Mutations in a nanobody against a nuclear transport factor 2 family protein

Target, a nuclear transport factor 2 family protein from Actinomycetota (possibly one domain of it): MAEPEIERLLARYCQRCDDGDWEAFAELFAVDARFVVMGRTSEGRAAIRAFLEGSMPPERRGKHLIAQSDVEVDASGDTAFAVTDFTFVAKVDGGYAITSAGRYHDDLRRDAGGEWRFARREIRFL

Starting nanobody, numbered sequentially rather than by an antibody scheme: QVQLQESGGGLVQAGGSLRLSCAASGSISRIDGAGWYRQAPGKQREFVAISIGKNIDAAGSVKGRFTISRDNAKNTVYLQMNSLEPEDTAVYYCNVLYLAREYWGQGTQVTVSA

Co-folded model of the target and the binder:
């Protein structure tokens, strides 16, 4: 069953990004993956890592919290897409706040070794 | 409610420069992200430039010529447009991310004559 492995991939994105573990973060993406935010596309692991690392310097880090994903695995069992609501909680003056929220639209692909990876992630804010 | 007002568009000769401004008004305490987009007649809106976190980037067709910047004290986003070409003719829209919401301006026309 692909869905538990897909859910682990989605959770790992959040944790690795939040921890600044950029090498392990980049491995969640297929080598030819695309990452889309506000109409900008990053292509490939290096570009995706560089964009997310630049967007998340240590002083801006917090916690990505995701809801249960709506996952659809195709008949081949080798591709899927997922739609996941997210919130991002960060420390602000006087406490914590939701500083980002929206929806991930994901194309997912299982590689030759059986590992699920992002083929494409698009962030759509509220 | 946040509202965005673009300005600085107009007619310019090829090779010229323009600076677009996008002033955010209303109850806004910060800009979490900003972007510029453009739409020529009969075409889809396309990405021009983005500023989010430490990232500043521009679309390949304008890279090196257009630069996005922000003045956080004025809640204003800028697009410096240099070495303009007739292909840059479009309506330019600013986009601001504030507290998880995207806000869009009404657009400003840029026309580049040969």
């Amino acid at each position: 069953m692909a869905e538990p492995e897909i859910e682990r991939l989605l959770a790992r994105y959040c944790q690795r990004c939040d921890d600044g573990d950029w090498e392990a973060f980049a491995e969640l993406f297929a080598v030819d993956a695309r990452f889309v935010v506000m109409g900008r596309t990053s292509e490939g692991r290096a570009a995706i890592r560089a964009f997310l690392e630049g967007s998340m310097p240590p002083e801006r880090r917090g916690k990505h919290l995701i809801a249960q994903s709506d996952v659809e695995v195709d008949a081949s069992g080798d591709t899927a897409f997922a739609v996941t609501d997210f919130t991002f909680v960060a420390k602000v003056d006087g406490g914590y706040a939701i500083t980002s929220a929206g929806r991930y639209h994901d194309d997912l692909r299982r590689d030759a070794g059986g590992e699920w990876r992002f083929a494409r992630r698009e962030i759509r804010f509220l | 409610q946040v509202q965005l007002q673009e300005s600085g568009g107009g007619l310019v000769q090829a090779g010229g420069s323009l600076r677009l401004s996008c002033a955010a008004s209303g109850s806004i305490s910060r800009i979490d992200g900003a972007g510029w987009y453009r739409q020529a007649p009969g075409k889809q809106r396309e990405f021009v430039a983005i500023s989010i976190g430490k990232n500043i980037d521009a679309a390949g067709s304008v890279k090196g010529r257009f630069t996005i910047s922000r003045d956080n004290a004025k809640n204003t986003v800028y697009l410096q447009m240099n070495s303009l070409e007739p292909e840059d003719t479009a309506v330019y829209y600013c986009n601001v991310l504030y507290l998880a919401r995207e806000y869009w301006g009404q657009g400003t026309q840029v026309t580049v004559s040969a």

All structures and binding effects described here are computed, and none has been measured.

1. The G53D variant is predicted to bind the target far worse than the starting design, which serves as the reference. Gly53, in the nanobody's CDR2, lies lightly against target Gly54, Ser55 and Arg60. With aspartate there, no reliable complex emerges. A carboxylate might seem a good partner for the arginine, but the site may lack room for a side chain, or the loop may need glycine's backbone freedom.

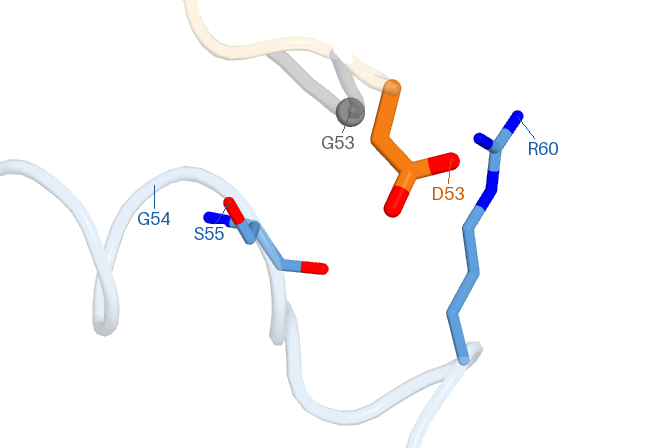
G53D beside target Gly54, Ser55 and Arg60, with the old side chain in gray, the new one in orange and target residues in blue. Here and below, any dashes link polar atoms that lie close in one sampled model; a bond that most other predictions lack is treated as absent in the text.

2. For the design combining D32M, I52V, D57K and L97S, the prediction is much weaker binding. In the reference, nanobody Asp32 and Ile52 only graze the target, Asp57 forms a salt bridge with target Arg40, and Leu97 rests on target Phe125. The variant has no dependable binding geometry. Lysine facing arginine and serine facing an aromatic ring are both plausible liabilities, but neither is tested alone.

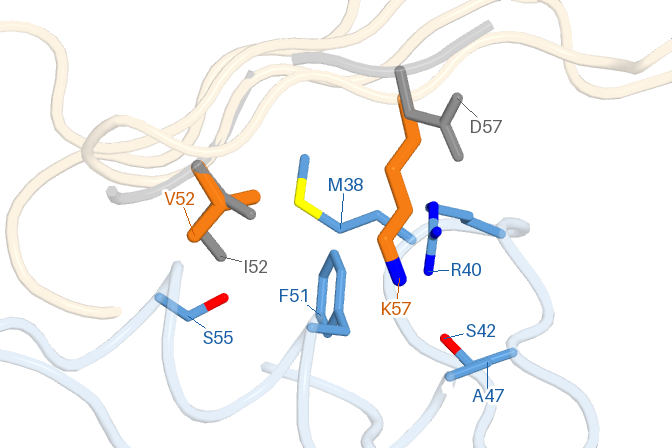
I52V and D57K, with the variant laid onto the reference pose, near target Met38, Arg40, Phe51 and Ser55.

3. For binding to the target, G53N is predicted to be harmful. Asparagine resembles aspartate without the charge, yet it too leaves the nanobody without a well-defined placement. Charge alone therefore seems not to explain design 1, and the loss of glycine beside target Gly54 and Ser55 is the likelier common cause.

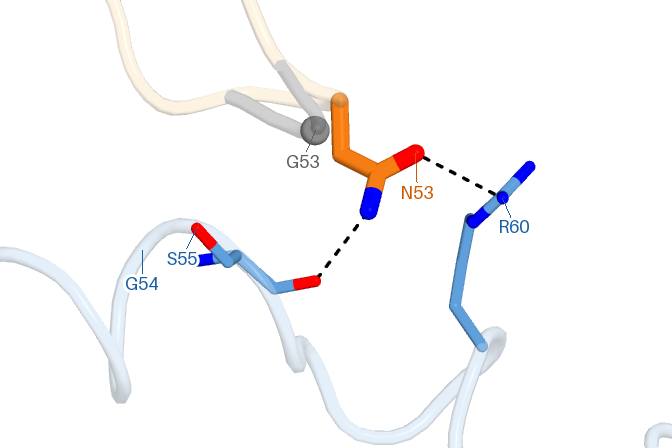
G53N with target Gly54, Ser55 and Arg60.

4. The D57G variant is expected to bind less well than the reference. Asp57 of CDR2 lies against target Arg40 and pairs with its positive charge. Glycine can supply neither the packing nor the charge, and the modelled complex becomes uncertain, which suggests that this salt bridge helps hold the nanobody in place.

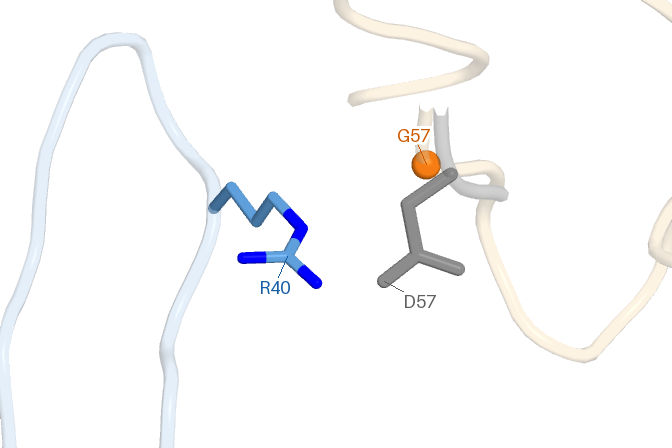
D57G with target Arg40.

5. With N55V, the computed result is stronger binding. Asn55 of CDR2 sits on a target helix, packing against Phe51 and Gly54 and hydrogen bonding to Ser55 and the Phe51 backbone. Valine gives up the hydrogen bonds but packs against all of these residues. A compact side chain may fit this shallow surface better than an amide, which is also costly to strip of water. This design becomes the reference.

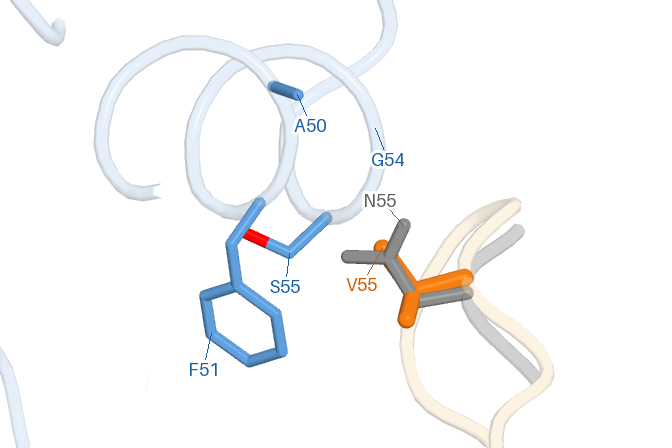
N55V with target Ala50, Phe51, Gly54 and Ser55.

6. Together, I50F, D57G, L99I and A100F are predicted to be very harmful to binding. In the reference, nanobody Ile50 packs on target Met38 and Asp57 pairs with target Arg40. In CDR3, Leu99 skims target Ile98 and Thr99, while Ala100 lies along the same strand, its backbone hydrogen bonded to that of Thr99. No credible complex is found for the variant. D57G is already unfavorable alone and the phenylalanines may add crowding, but the effects cannot be separated.

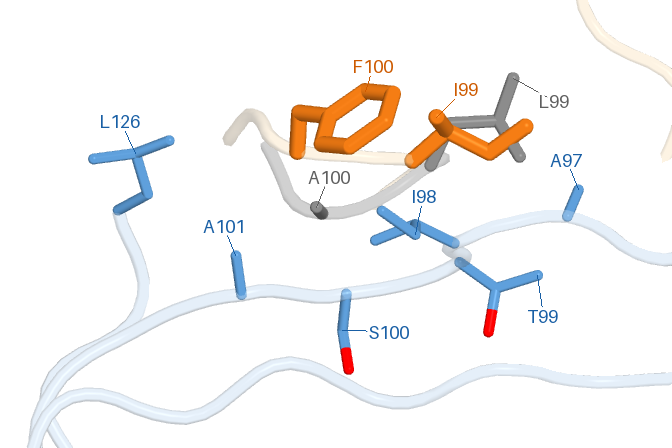
A100F and L99I with target Ile98, Thr99, Ser100, Ala101 and Leu126.

7. The A100L variant binds the target worse, according to the prediction. Besides its backbone bond to target Thr99, nanobody Ala100 packs on target Ser100 and Ala101. Leucine retains only the contact with Ser100. Backbone pairing requires close approach, and the larger side chain probably props CDR3 away from the strand.

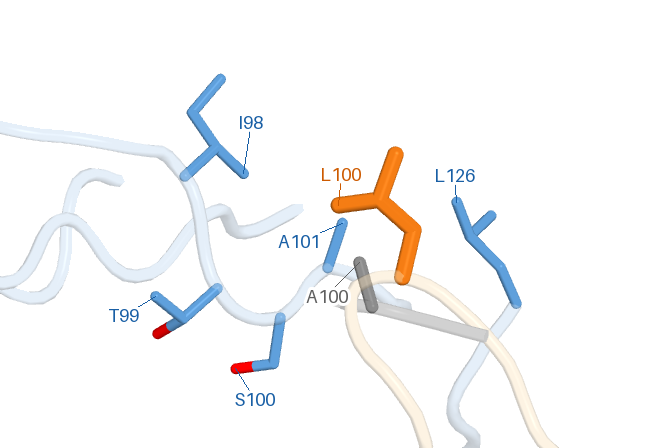
A100L with target Thr99, Ser100 and Ala101.

8. For I50V, the forecast is weaker binding. Ile50 of CDR2 packs on target Met38, and valine does so too, so the contacts do not account for the loss. Being one methylene group shorter, valine may simply fill the space less completely.

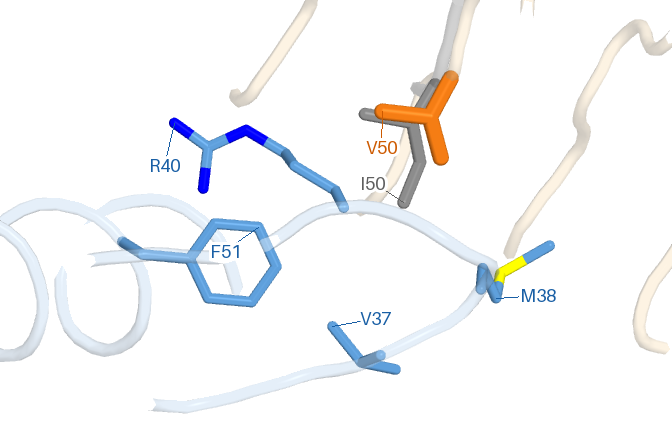
I50V with target Val37, Met38, Arg40 and Phe51.

9. For binding, A34M is predicted to be detrimental. Ala34 of CDR1 makes only glancing contact with target Met38, and methionine comes no nearer to packing on it. The added bulk gains nothing visible at the interface, and the contacts leave the penalty unexplained.

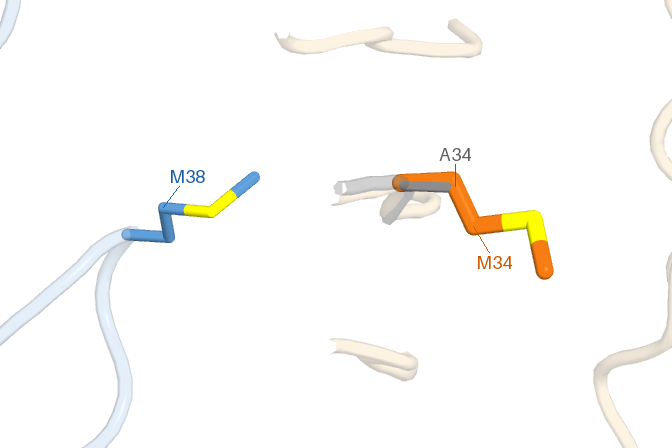
A34M with target Met38.

10. The V55S variant is expected to bind about as well as the reference. Like valine, serine packs on target Phe51, Gly54 and Ser55, and it adds hydrogen bonds to the backbone of that helix. Nanobody Ile50 also gains contact with target Val37, and Ile52 with target Met38, without net benefit. Since serine matches valine while asparagine falls short, small size seems to matter more here than polarity. Val55 is kept.

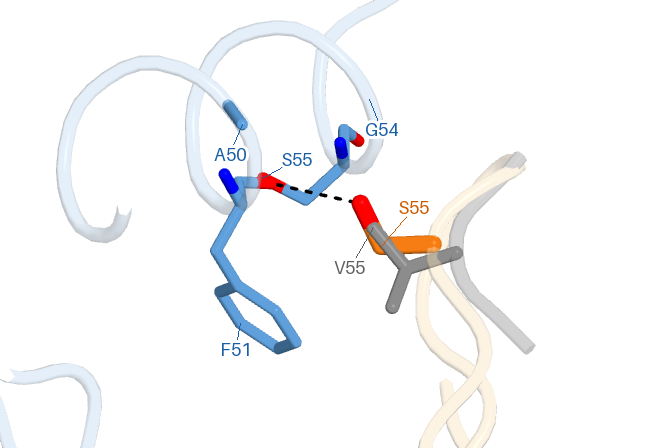
V55S with target Phe51, Gly54 and Ser55.

11. With G33M, the modelled outcome is improved binding. Gly33 of CDR1 has no persistent contact with the target, whereas methionine reaches both Met38 and Phe125. Its flexible, nonpolar chain suits these hydrophobic partners and probably fills a space that glycine leaves empty. The contrast with A34M, next door, shows how much a side chain's placement matters. The G33M design is the new reference.

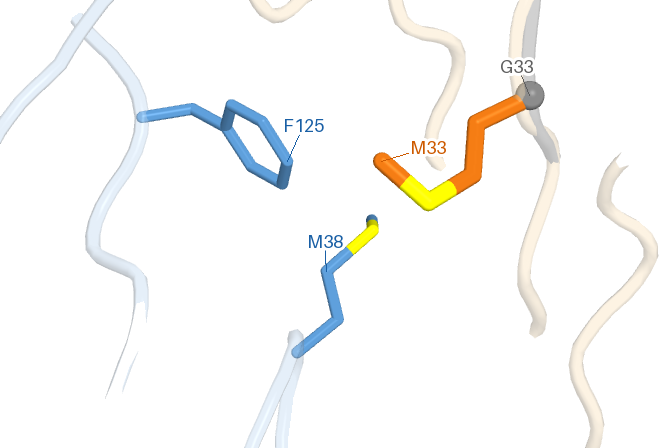
G33M with target Met38 and Phe125.

12. For binding to the target, L97F is predicted to be beneficial. Leu97 of CDR3 packs on target Phe125, while phenylalanine spans both Phe125 and Met38, the patch that nanobody Met33 also touches. The broader ring probably covers this nonpolar surface more fully. The rest of CDR3 adjusts: Leu99 gains target Val92, Ala100 trades target Ala101 for Ile98, and Glu102 leaves target Phe125. Phe97 is carried forward in the reference.

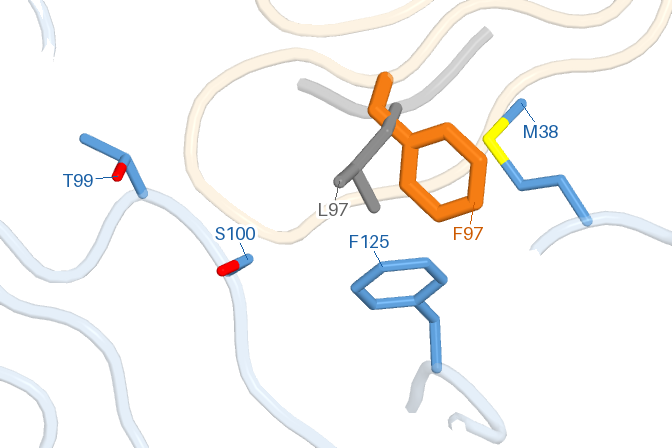
L97F with target Met38, Thr99, Ser100 and Phe125.

13. The G53L variant is computed to bind far worse. Where glycine only brushes the target, leucine packs on Pro57 and Arg60, but its surroundings shift. Nanobody Asp32 exchanges a backbone hydrogen bond to target Arg60 for a salt bridge. Nanobody Arg30 loses its bond to the backbone of target Lys91 and comes near the like charge of Arg60, and Leu99 leaves target Val92. Acidic, neutral polar and nonpolar replacements have all fared poorly, pointing to a need for glycine itself.

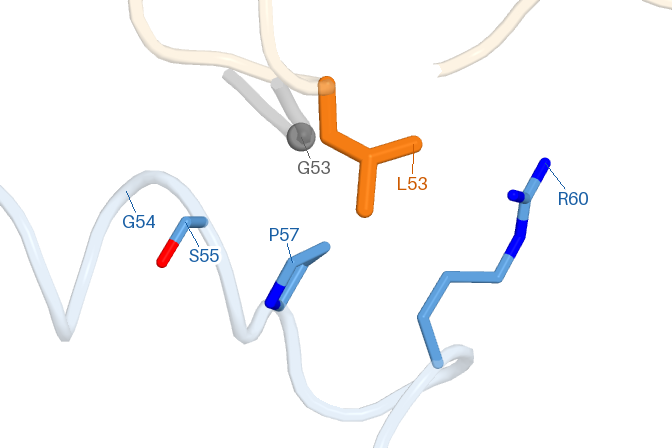
G53L with target Gly54, Ser55, Pro57 and Arg60.

14. For D57Y, the prediction is a large loss of binding. Tyrosine still packs on target Arg40 but cannot form the aspartate's salt bridge, and the nanobody's framework residue Phe47 loses contact with the same arginine. Taken with D57G, this suggests that the position needs negative charge and that packing is no substitute.

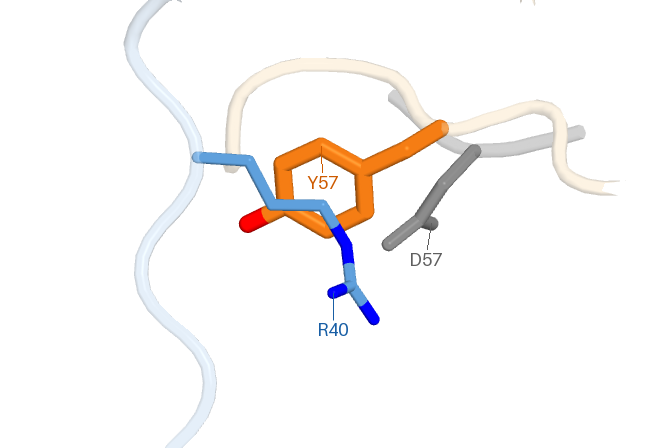
D57Y with target Arg40.

15. For binding, K54R is expected to be of little consequence. Lys54 of CDR2 makes a backbone hydrogen bond with target Gly54 and packs on target Pro57. Arginine preserves both and adds a salt bridge to target Glu59. An ion pair exposed to water often yields little, which may be the case here. The reference retains lysine.

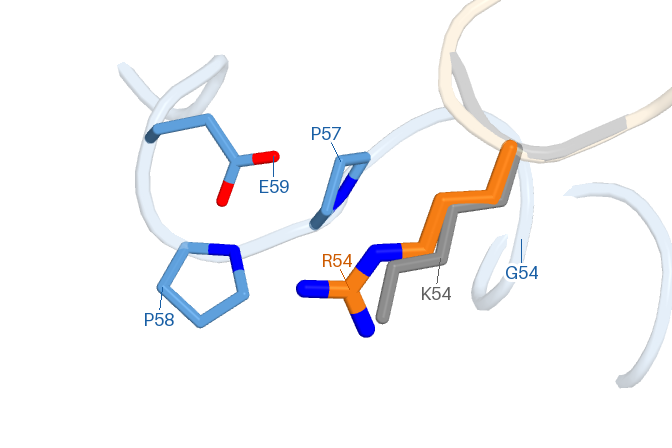
K54R with target Gly54, Pro57 and Glu59.

16. The I50T variant is predicted to bind more weakly. Isoleucine packs on target Met38, whereas threonine only grazes Met38 and Arg40. Nanobody Ile52 picks up contact with Met38, evidently without compensating. Valine and threonine are both shorter than isoleucine, so reduced nonpolar bulk is a reasonable explanation for both results.

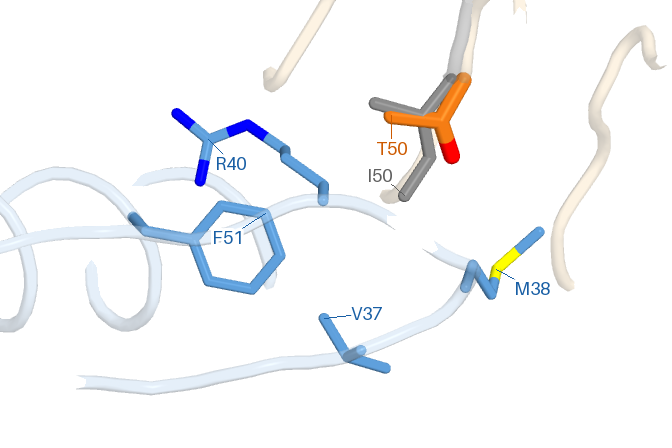
I50T with target Val37, Met38, Arg40 and Phe51.

17. With V55H, the computed result is far weaker binding. Histidine keeps valine's packing on target Phe51 and Gly54 but not on Ser55. It also packs on and hydrogen bonds to target Arg40 and makes a backbone bond with Gly54, while nanobody Ile52 gains target Met38. These additions do not explain the loss. The ring may be too large for a site that favors valine and serine, or it may intrude on the arginine that nanobody Asp57 uses.

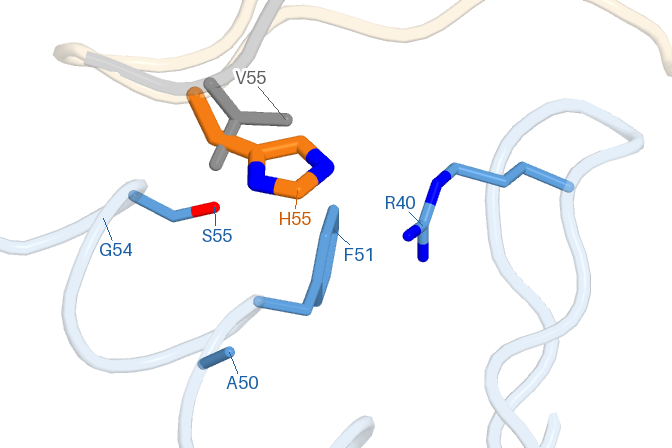
V55H with target Arg40, Phe51, Gly54 and Ser55.

18. Together, R30N, K54R, I56E and E102Q are predicted to benefit binding. Asn30 gives up the arginine's hydrogen bond to the backbone of target Lys91, Arg54 again pairs with target Glu59, and position 56 has no lasting target contact before or after. Glu102 hardly meets target Leu126, but glutamine hydrogen bonds to its backbone. That leucine ends the modelled chain, so removing a nearby negative charge may help. Elsewhere, nanobody Asp32 swaps its backbone bond to target Arg60 for a salt bridge, and Ile52 packs on that arginine. Ile50 loses its packing on target Met38 and Asp57 on target Arg40, though the Asp57 salt bridge remains. K54R alone changes little, and no single mutation can be credited. All four are kept.

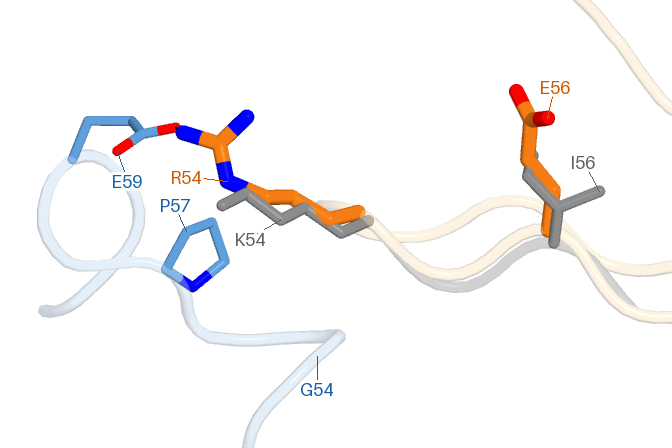
K54R and I56E with target Gly54, Pro57 and Glu59.

Design 18 is the best overall. It carries R30N, G33M, K54R, N55V, I56E, L97F and E102Q, has a confidently modelled interface, and is predicted to bind far better than the starting nanobody.

Its sequence is: QVQLQESGGGLVQAGGSLRLSCAASGSISNIDMAGWYRQAPGKQREFVAISIGRVEDAAGSVKGRFTISRDNAKNTVYLQMNSLEPEDTAVYYCNVFYLARQYWGQGTQVTVSA

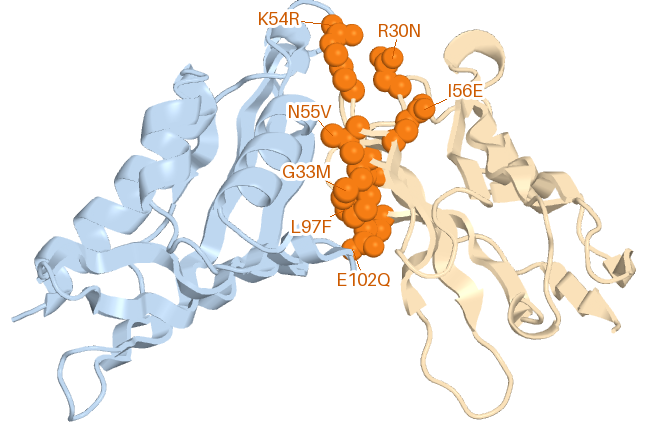
The whole final complex, with the target in pale blue, the nanobody in pale orange and side chains that differ from the start as orange spheres.

The predictions favor a binder that covers target Met38 and Phe125 with large nonpolar side chains, here Met33 and Phe97, and meets target Arg40 with an acidic one, Asp57. Framework residues Tyr37 and Phe47 also contact the target segment from Met38 to Arg40, although neither is varied. Where the fit is close, small residues are preferred: glycine at nanobody position 53, valine or serine at 55 against the helix bearing target Phe51, and alanine at 100, whose backbone pairs with target Thr99. The polar contacts of nanobody Asp32, Arg54 and Gln102 with target Arg60, Glu59 and Leu126 accompany the best design, but none is shown to help alone.

The same predictions argue against replacing the nanobody's Gly53, removing the charge at 57, shortening Ile50, or placing bulky side chains at 34, 55 or 100. On this target, extra hydrogen bonds and salt bridges are an unreliable guide, and the clearest predicted gains from single mutations come from nonpolar side chains sized to the space available.